A glutamine on a short helix sits at the centre of this binding site on the antibiotic biosynthesis monooxygenase of the Pseudomonas syringae group. Several small residues surround it, and nearby a pair of prolines leads into a β-strand. The binder is a nanobody of 123 residues. Every structure and every effect on binding described here is computed, not measured.

Target sequence: MNTQVKPIVLIAVLKARPGKEAALKEALLTLVEPSRSEPGNIEYVLFEKSDEAGTFYMRECFEHQAALDAHVATAHYQQFSAAAGELLATPPQLIFLDQVSH

Starting nanobody: EVQLVESGGGLVQPGGSLRLSCAASGFIDYRPITGWFRQAPGQEREFVALIDSKGDITDYSDSARGRFTISRDNAKNTVYLQMNSLKPEDTGVYFCAATVLVRGGIYTITTYWGQGTQVTVSS

Computed backbone of the complex, before any changes:
Amino acid sequence: MNTQVKPIVLIAVLKARPGKEAALKEALLTLVEPSRSEPGNIEYVLFEKSDEAGTFYMRECFEHQAALDAHVATAHYQQFSAAAGELLATPPQLIFLDQVSH
Amino acid sequence: EVQLVESGGGLVQPGGSLRLSCAASGFIDYRPITGWFRQAPGQEREFVALIDSKGDITDYSDSARGRFTISRDNAKNTVYLQMNSLKPEDTGVYFCAATVLVRGGIYTITTYWGQGTQVTVSS
């Protein structure tokens, strides 16, 4: 196959349940360094919405779809997912993006 | 509509073996990344093992590595955990969990849990 595989770019939106804002922040911070250490990870940066404590955005970039699949299949992600039901108000929303500027 | 059903738990002596099964339904087009977790009374649920949707990637906790084997049969939509050389410290409720990307106008990532199966290791 001669087609170039383009990077997977996304923003994950994570909203804490009321009263779980600090706990969610700590759980998400725990993901950052292990995720950056994954072979196919290009970018993994956590943001908290400035005017809404407890709403977080993870800016993520992976080399290809297989790298994103591998990220979900890591021990550190799966450990986060075990706690997520008690911390998150809703399942994380994933916003997939295409780069249009250079 | 996604359902996970664990089975295969029971009472076993130290050094014994058990094989847990996690039968899944409702995942036709979203082959999940499946994990096993366990929880002893008064403790947090802890990661034990994972397997990706194709069976190409597996990983284990330090306590499971070398004793437990995760596998899958995609024709039966079932994930297995073979547990050998069981120790009293392995006692707990074992849950399977399936993580999927769900599309419904937007993309979400969702983890579904089974009800759990009790494993008791005692002399």

Residues are numbered sequentially along each chain, not by an antibody scheme. At the start, the central glutamine, target Gln78, meets binder Phe37 and Phe47 of the framework and Thr99 of CDR3. Binder Ile33 and Leu50 cover target Val72 to Thr74, while binder Tyr107 and Ile109 form backbone hydrogen bonds with target Leu94 and Pro92. Each step alters the current lead, the best design so far, and is compared with it.

## Step 1: Y107V

With Y107V in CDR3, predicted binding is improved. Valine keeps the backbone hydrogen bond to target Leu94 but gives up the tyrosine's packing against Leu94 and Phe96. Binder Thr108 gains contact with target Pro91, and binder Arg45 loses a backbone hydrogen bond to target Gln79. A β-branched residue favors an extended backbone, which may matter more here than ring contacts. This variant becomes the current lead.

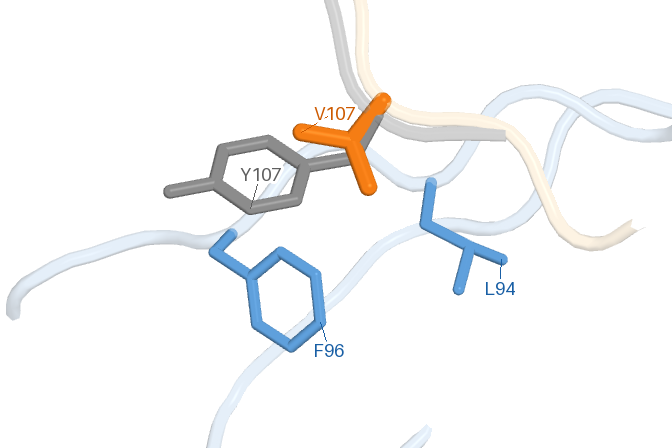
Y107V beside target Leu94 and Phe96, with the old side chain in gray, the new one in orange and target residues in blue. Each close-up shows one of several predicted models, with close polar atoms joined by dashes; only those that persist from model to model count as bonds in the text.

## Step 2: T99L

The CDR3 substitution T99L is predicted to be severely damaging. Threonine rests against target Val72, whereas the leucine variant cannot be placed reliably on the target. Leucine is larger and has no hydroxyl, and either difference could be responsible.

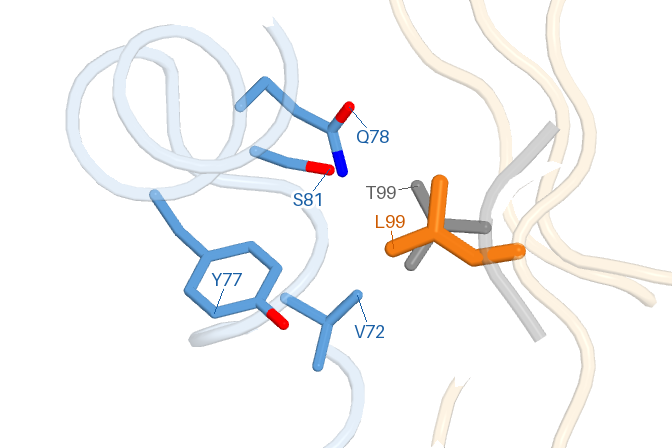
T99L with target Val72, Tyr77, Gln78 and Ser81.

## Step 3: I33Y and I106V

When I33Y in CDR1 is paired with I106V in CDR3, the modelled interface deteriorates sharply. Binder Tyr33 still touches target Val72 and adds packing and a hydrogen bond with Asp69, but loses the isoleucine's contact with Ala73. Binder residue 106 meets target Gln93 as before. The bulky tyrosine seems the likelier cause, although neither substitution is tested alone.

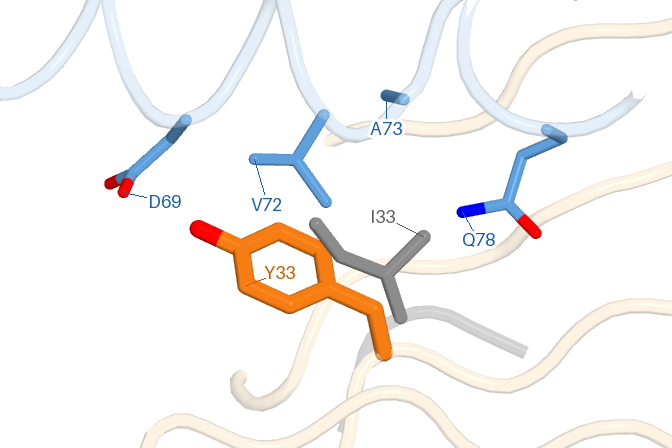
I33Y with target Asp69, Val72, Ala73 and Gln78.

## Step 4: T110Y

T110Y, in CDR3, is expected to hurt badly. The threonine only grazes target Pro91, yet with tyrosine no dependable binding arrangement emerges. So slight a contact does not explain the loss; the ring may disturb the shape of the loop.

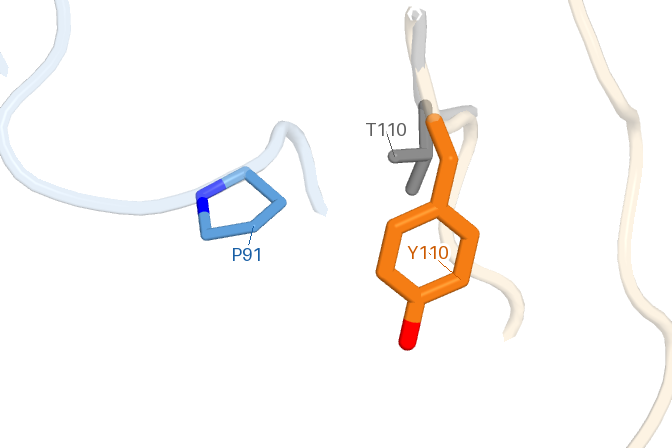
T110Y next to target Pro91.

## Step 5: I109F

I109F in CDR3 greatly reduces predicted binding. Isoleucine nestles among target Val72, Tyr77, Pro92 and Leu94, with a backbone hydrogen bond to Pro92. Phenylalanine retains only the Val72 and Leu94 contacts, and binder Leu101 comes away from target Leu94 and Phe96. Binder Thr108 trades packing for a hydrogen bond at target Pro92, and binder Thr111 gains one to target Ser81. These apparently cannot offset a ring that fits the hollow poorly.

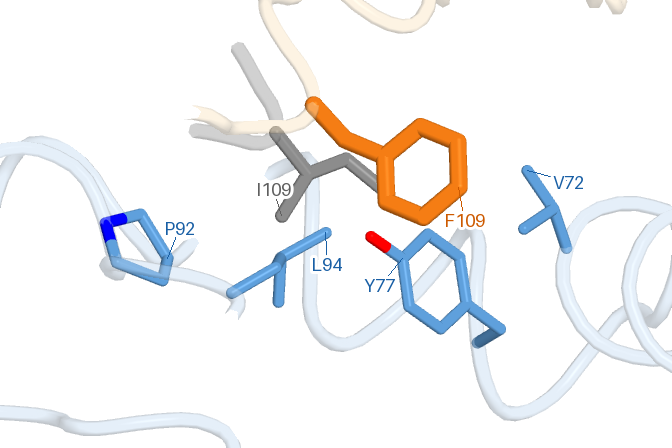
I109F among target Val72, Tyr77, Pro92 and Leu94.

## Step 6: I106N and V107Y

Together, I106N and V107Y are predicted to be highly damaging. In the current lead, these CDR3 positions lie against target Gln93 and pair with the backbone of target Leu94; the variant has no trustworthy placement. Step 1 suggests that restoring tyrosine carries a cost, and the polar asparagine may add to it.

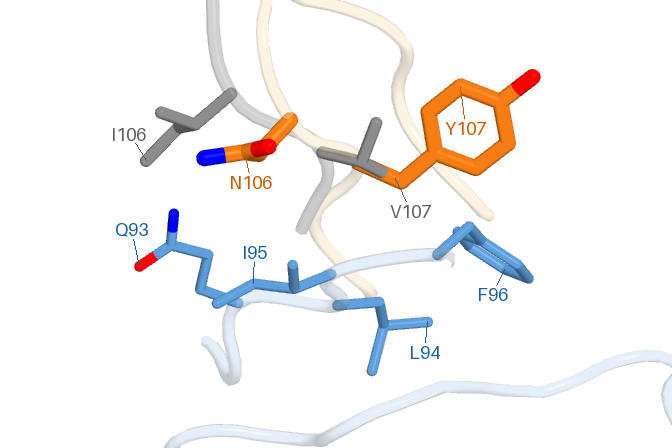
V107Y and I106N along target Gln93, Leu94, Ile95 and Phe96.

## Step 7: T99V and V107Y

Combining T99V with V107Y leaves predicted binding far weaker. The complex becomes too uncertain to show whether the contacts with target Val72 and Leu94 survive. Valine resembles threonine in shape, which hints that the hydroxyl of binder Thr99 matters, but the accompanying tyrosine prevents a firm assignment.

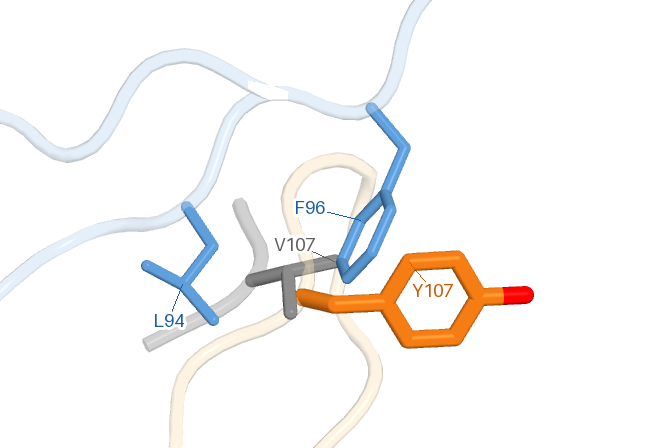
V107Y beside target Leu94 and Phe96.

## Step 8: I33V and D52R

When I33V in CDR1 is paired with D52R in CDR2, the modelled interface improves. Binder Val33 keeps the contacts with target Val72 and Ala73 and adds Gln78. Where the aspartate brushes only target Ala73, arginine also skims Asp69 and Ala70. The backbones of binder Arg45 and Phe47 gain hydrogen bonds to target Gln79. A closer fit at the valine, or removal of a negative charge near target Asp69, could account for the gain. Both substitutions are carried forward.

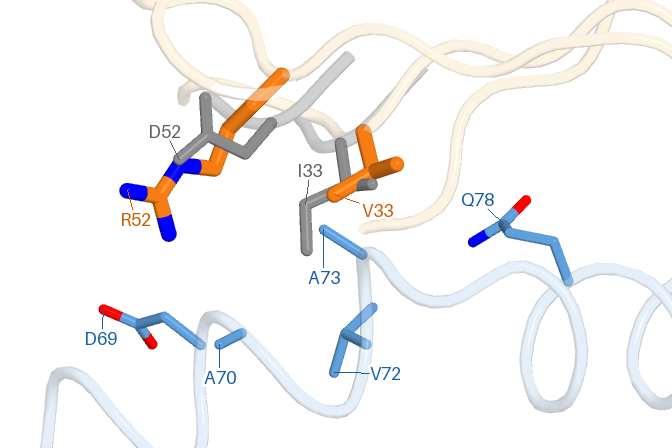
I33V and D52R with target Asp69, Ala70, Val72, Ala73 and Gln78.

## Step 9: L50M

L50M in CDR2 is expected to hurt. Leucine lies against target Ala73, Thr74 and Gln78, while methionine misses Thr74. The branched side chain probably fills this surface better than a flexible, unbranched one.

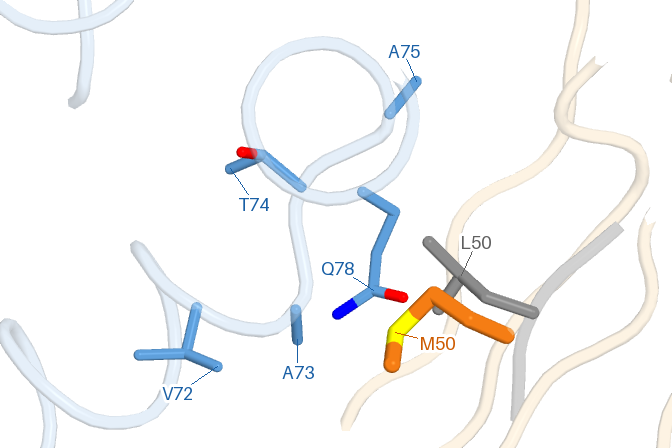
L50M with target Val72, Ala73, Thr74, Ala75 and Gln78.

## Step 10: R52Y and T99N

With R52Y and T99N, predicted binding falls steeply. The arginine has only glancing contacts, but binder Thr99 touches target Val72 and, in the current lead, hydrogen bonds to Gln78. The variant yields no convincing complex. Asparagine may fail to reproduce threonine's geometry, or tyrosine may crowd the target helix; the pair cannot distinguish these possibilities.

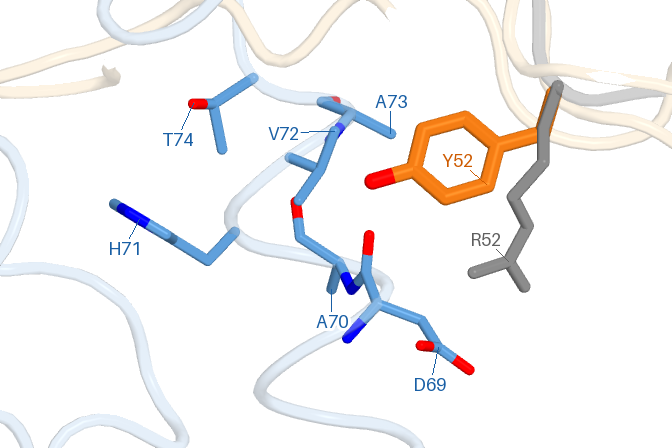
R52Y, overlaid on the earlier design's pose, with target Asp69 through Thr74.

## Step 11: V107W

Predicted binding is reduced by V107W. Tryptophan preserves the backbone hydrogen bond to target Leu94 and adds packing against Leu94 and Phe96, while binder Thr108 loses target Pro91. Like tyrosine, it touches more of the target than valine yet fares worse, suggesting that a large ring compromises the fit of this stretch of CDR3.

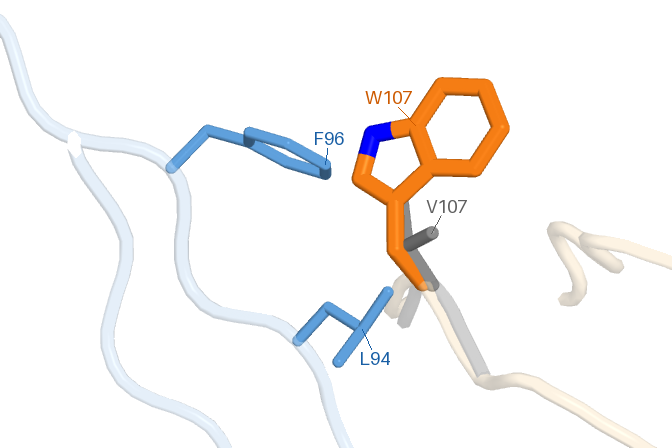
V107W beside target Leu94 and Phe96.

## Step 12: T111S

T111S in CDR3 is predicted to be tolerated, with essentially no change. Either side chain makes only faint contact with target Ser81, so the methyl group seems dispensable. Binder Thr108 again loses target Pro91, which argues against that loss alone explaining step 11. The current lead keeps threonine.

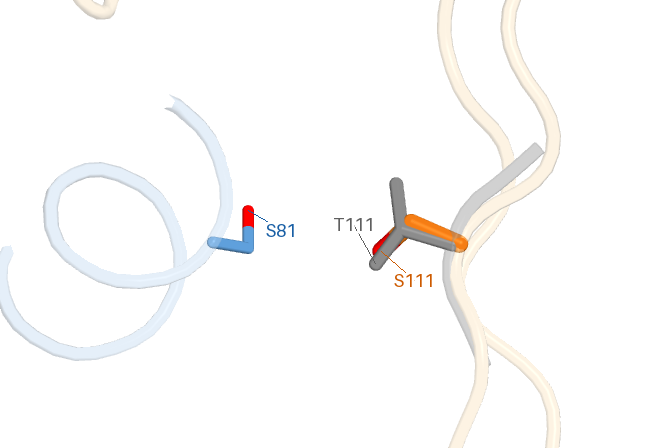
T111S next to target Ser81.

## Step 13: T110Y

T110Y, now in a design carrying I33V and D52R, is again expected to hurt severely. The threonine's light touch on target Pro91 gives way to a complex with no reliable geometry. The same outcome in two backgrounds suggests a problem local to CDR3.

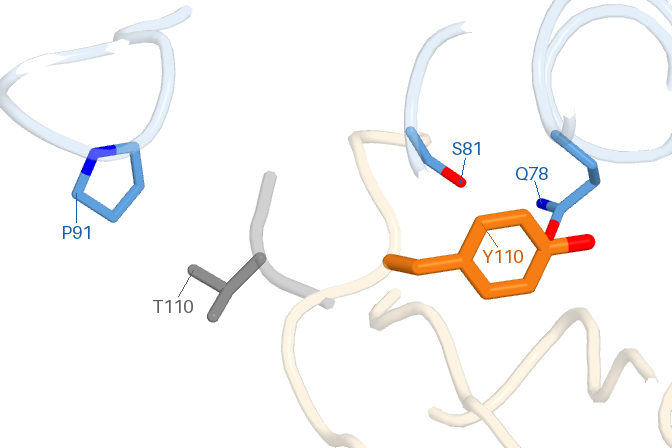
T110Y, overlaid on the earlier design's pose, with target Gln78, Ser81 and Pro91.

## Step 14: L50F and T108Y

L50F in CDR2 and T108Y in CDR3 make the modelled interface much worse. Binder Phe50 keeps target Gln78 but loses Ala73 and Thr74. Binder Tyr108 keeps target Pro91 and exchanges Pro92 for Gln93. Either ring may be too bulky to sit where the smaller residue does.

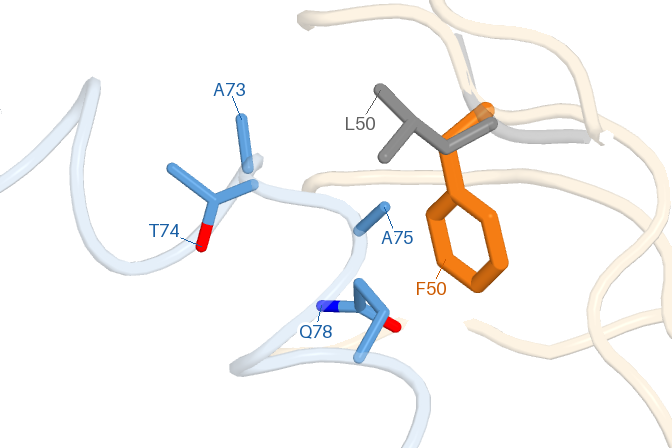
L50F with target Ala73, Thr74, Ala75 and Gln78.

## Step 15: I57M and I109L

After I57M in CDR2 and I109L in CDR3, predicted binding is about unchanged. Methionine turns a marginal contact with target Ala73 into real packing. Leucine retains target Val72, Tyr77 and Leu94 and the backbone hydrogen bond to Pro92, but no longer presses against that proline. Both may be neutral, or a gain may cancel a loss. Neither is carried forward.

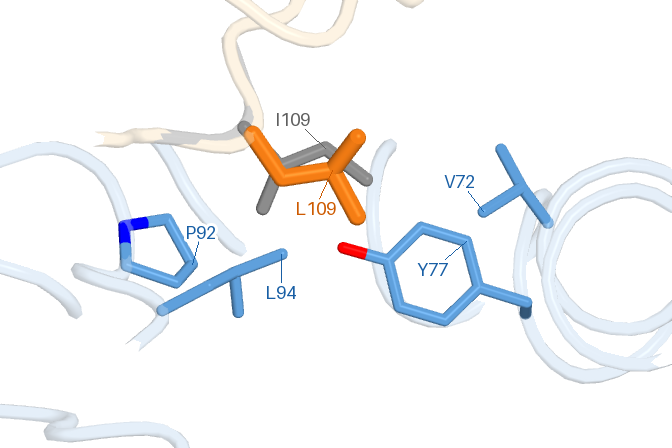
I109L among target Val72, Tyr77, Pro92 and Leu94.

## Step 16: L50K

L50K is predicted to be very damaging. Leucine covers target Ala73, Thr74 and Gln78, and with lysine the nanobody finds no well-defined position. A likely reason is the cost of burying a charge against uncharged residues.

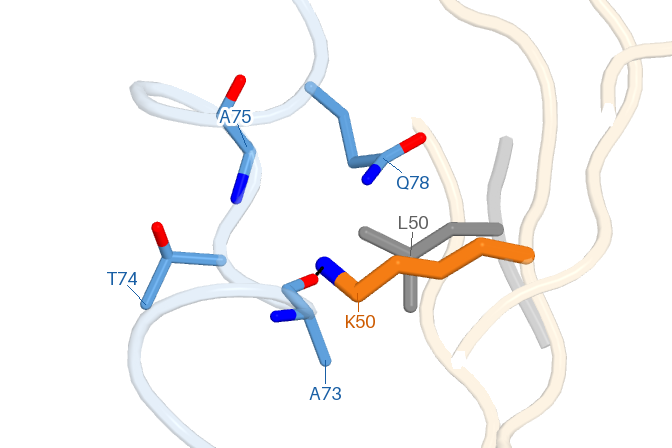
L50K with target Ala73, Thr74, Ala75 and Gln78.

## Step 17: R52N

R52N in CDR2 is predicted to be advantageous. Arginine skims target Asp69, Ala70 and Ala73, asparagine only Ala73, and the backbone hydrogen bonds from binder Arg45 and Phe47 to target Gln79 disappear. The contacts do not explain the gain, though a small neutral side chain may be easier to accommodate at this edge. The substitution is kept.

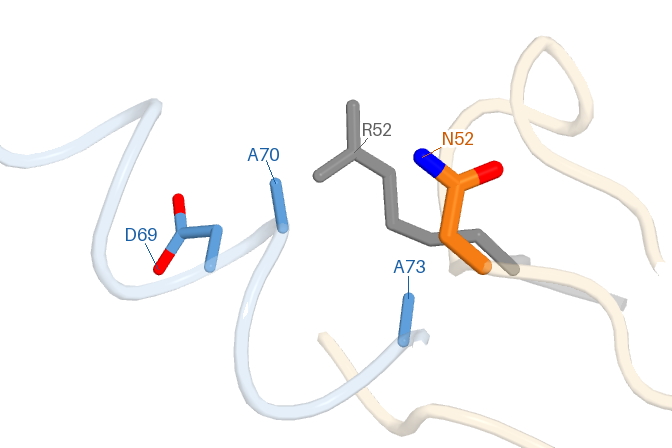
R52N with target Asp69, Ala70 and Ala73.

## What the target wants from a binder

The best design overall carries I33V, D52N and Y107V relative to the start. Its predicted binding is greatly improved, and its interface is modelled with confidence.

Final nanobody: EVQLVESGGGLVQPGGSLRLSCAASGFIDYRPVTGWFRQAPGQEREFVALINSKGDITDYSDSARGRFTISRDNAKNTVYLQMNSLKPEDTGVYFCAATVLVRGGIVTITTYWGQGTQVTVSS

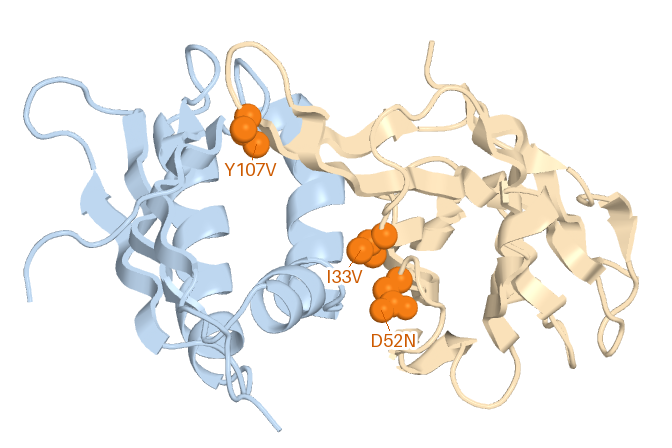
The final complex, with the target in pale blue, the binder in pale orange and side chains that differ from the start as orange spheres.

On the helical side of the site, the predictions favor compact side chains around target Val72, Ala73 and Gln78: valine at binder position 33, leucine at 50 and threonine at 99, the last combining packing with a hydrogen bond. Framework Phe37, Phe47 and Trp113 extend this surface to target Ala75, Gln79 and Ala82, and binder Arg31 forms a salt bridge with target Asp69, although none of these is varied. At binder position 52, neutral asparagine is preferred to arginine.

Along the target strand, the predictions favor backbone pairing through binder positions 107 and 109. Valine suits the first, and the second calls for a branched aliphatic residue, isoleucine or possibly leucine. Binder Leu101, Ile106 and Thr108 supply the surrounding packing.

The changes to avoid, by these predictions, are aromatic rings at binder positions 107, 109 and 110, methionine or lysine at 50, and leucine at 99. Rings at 33, 50, 52 and 108, asparagine at 106, and valine or asparagine at 99 are also suspect, though seen only in paired substitutions. Overall, the modelled site favors close-fitting side chains of modest size over larger ones that reach more of the target.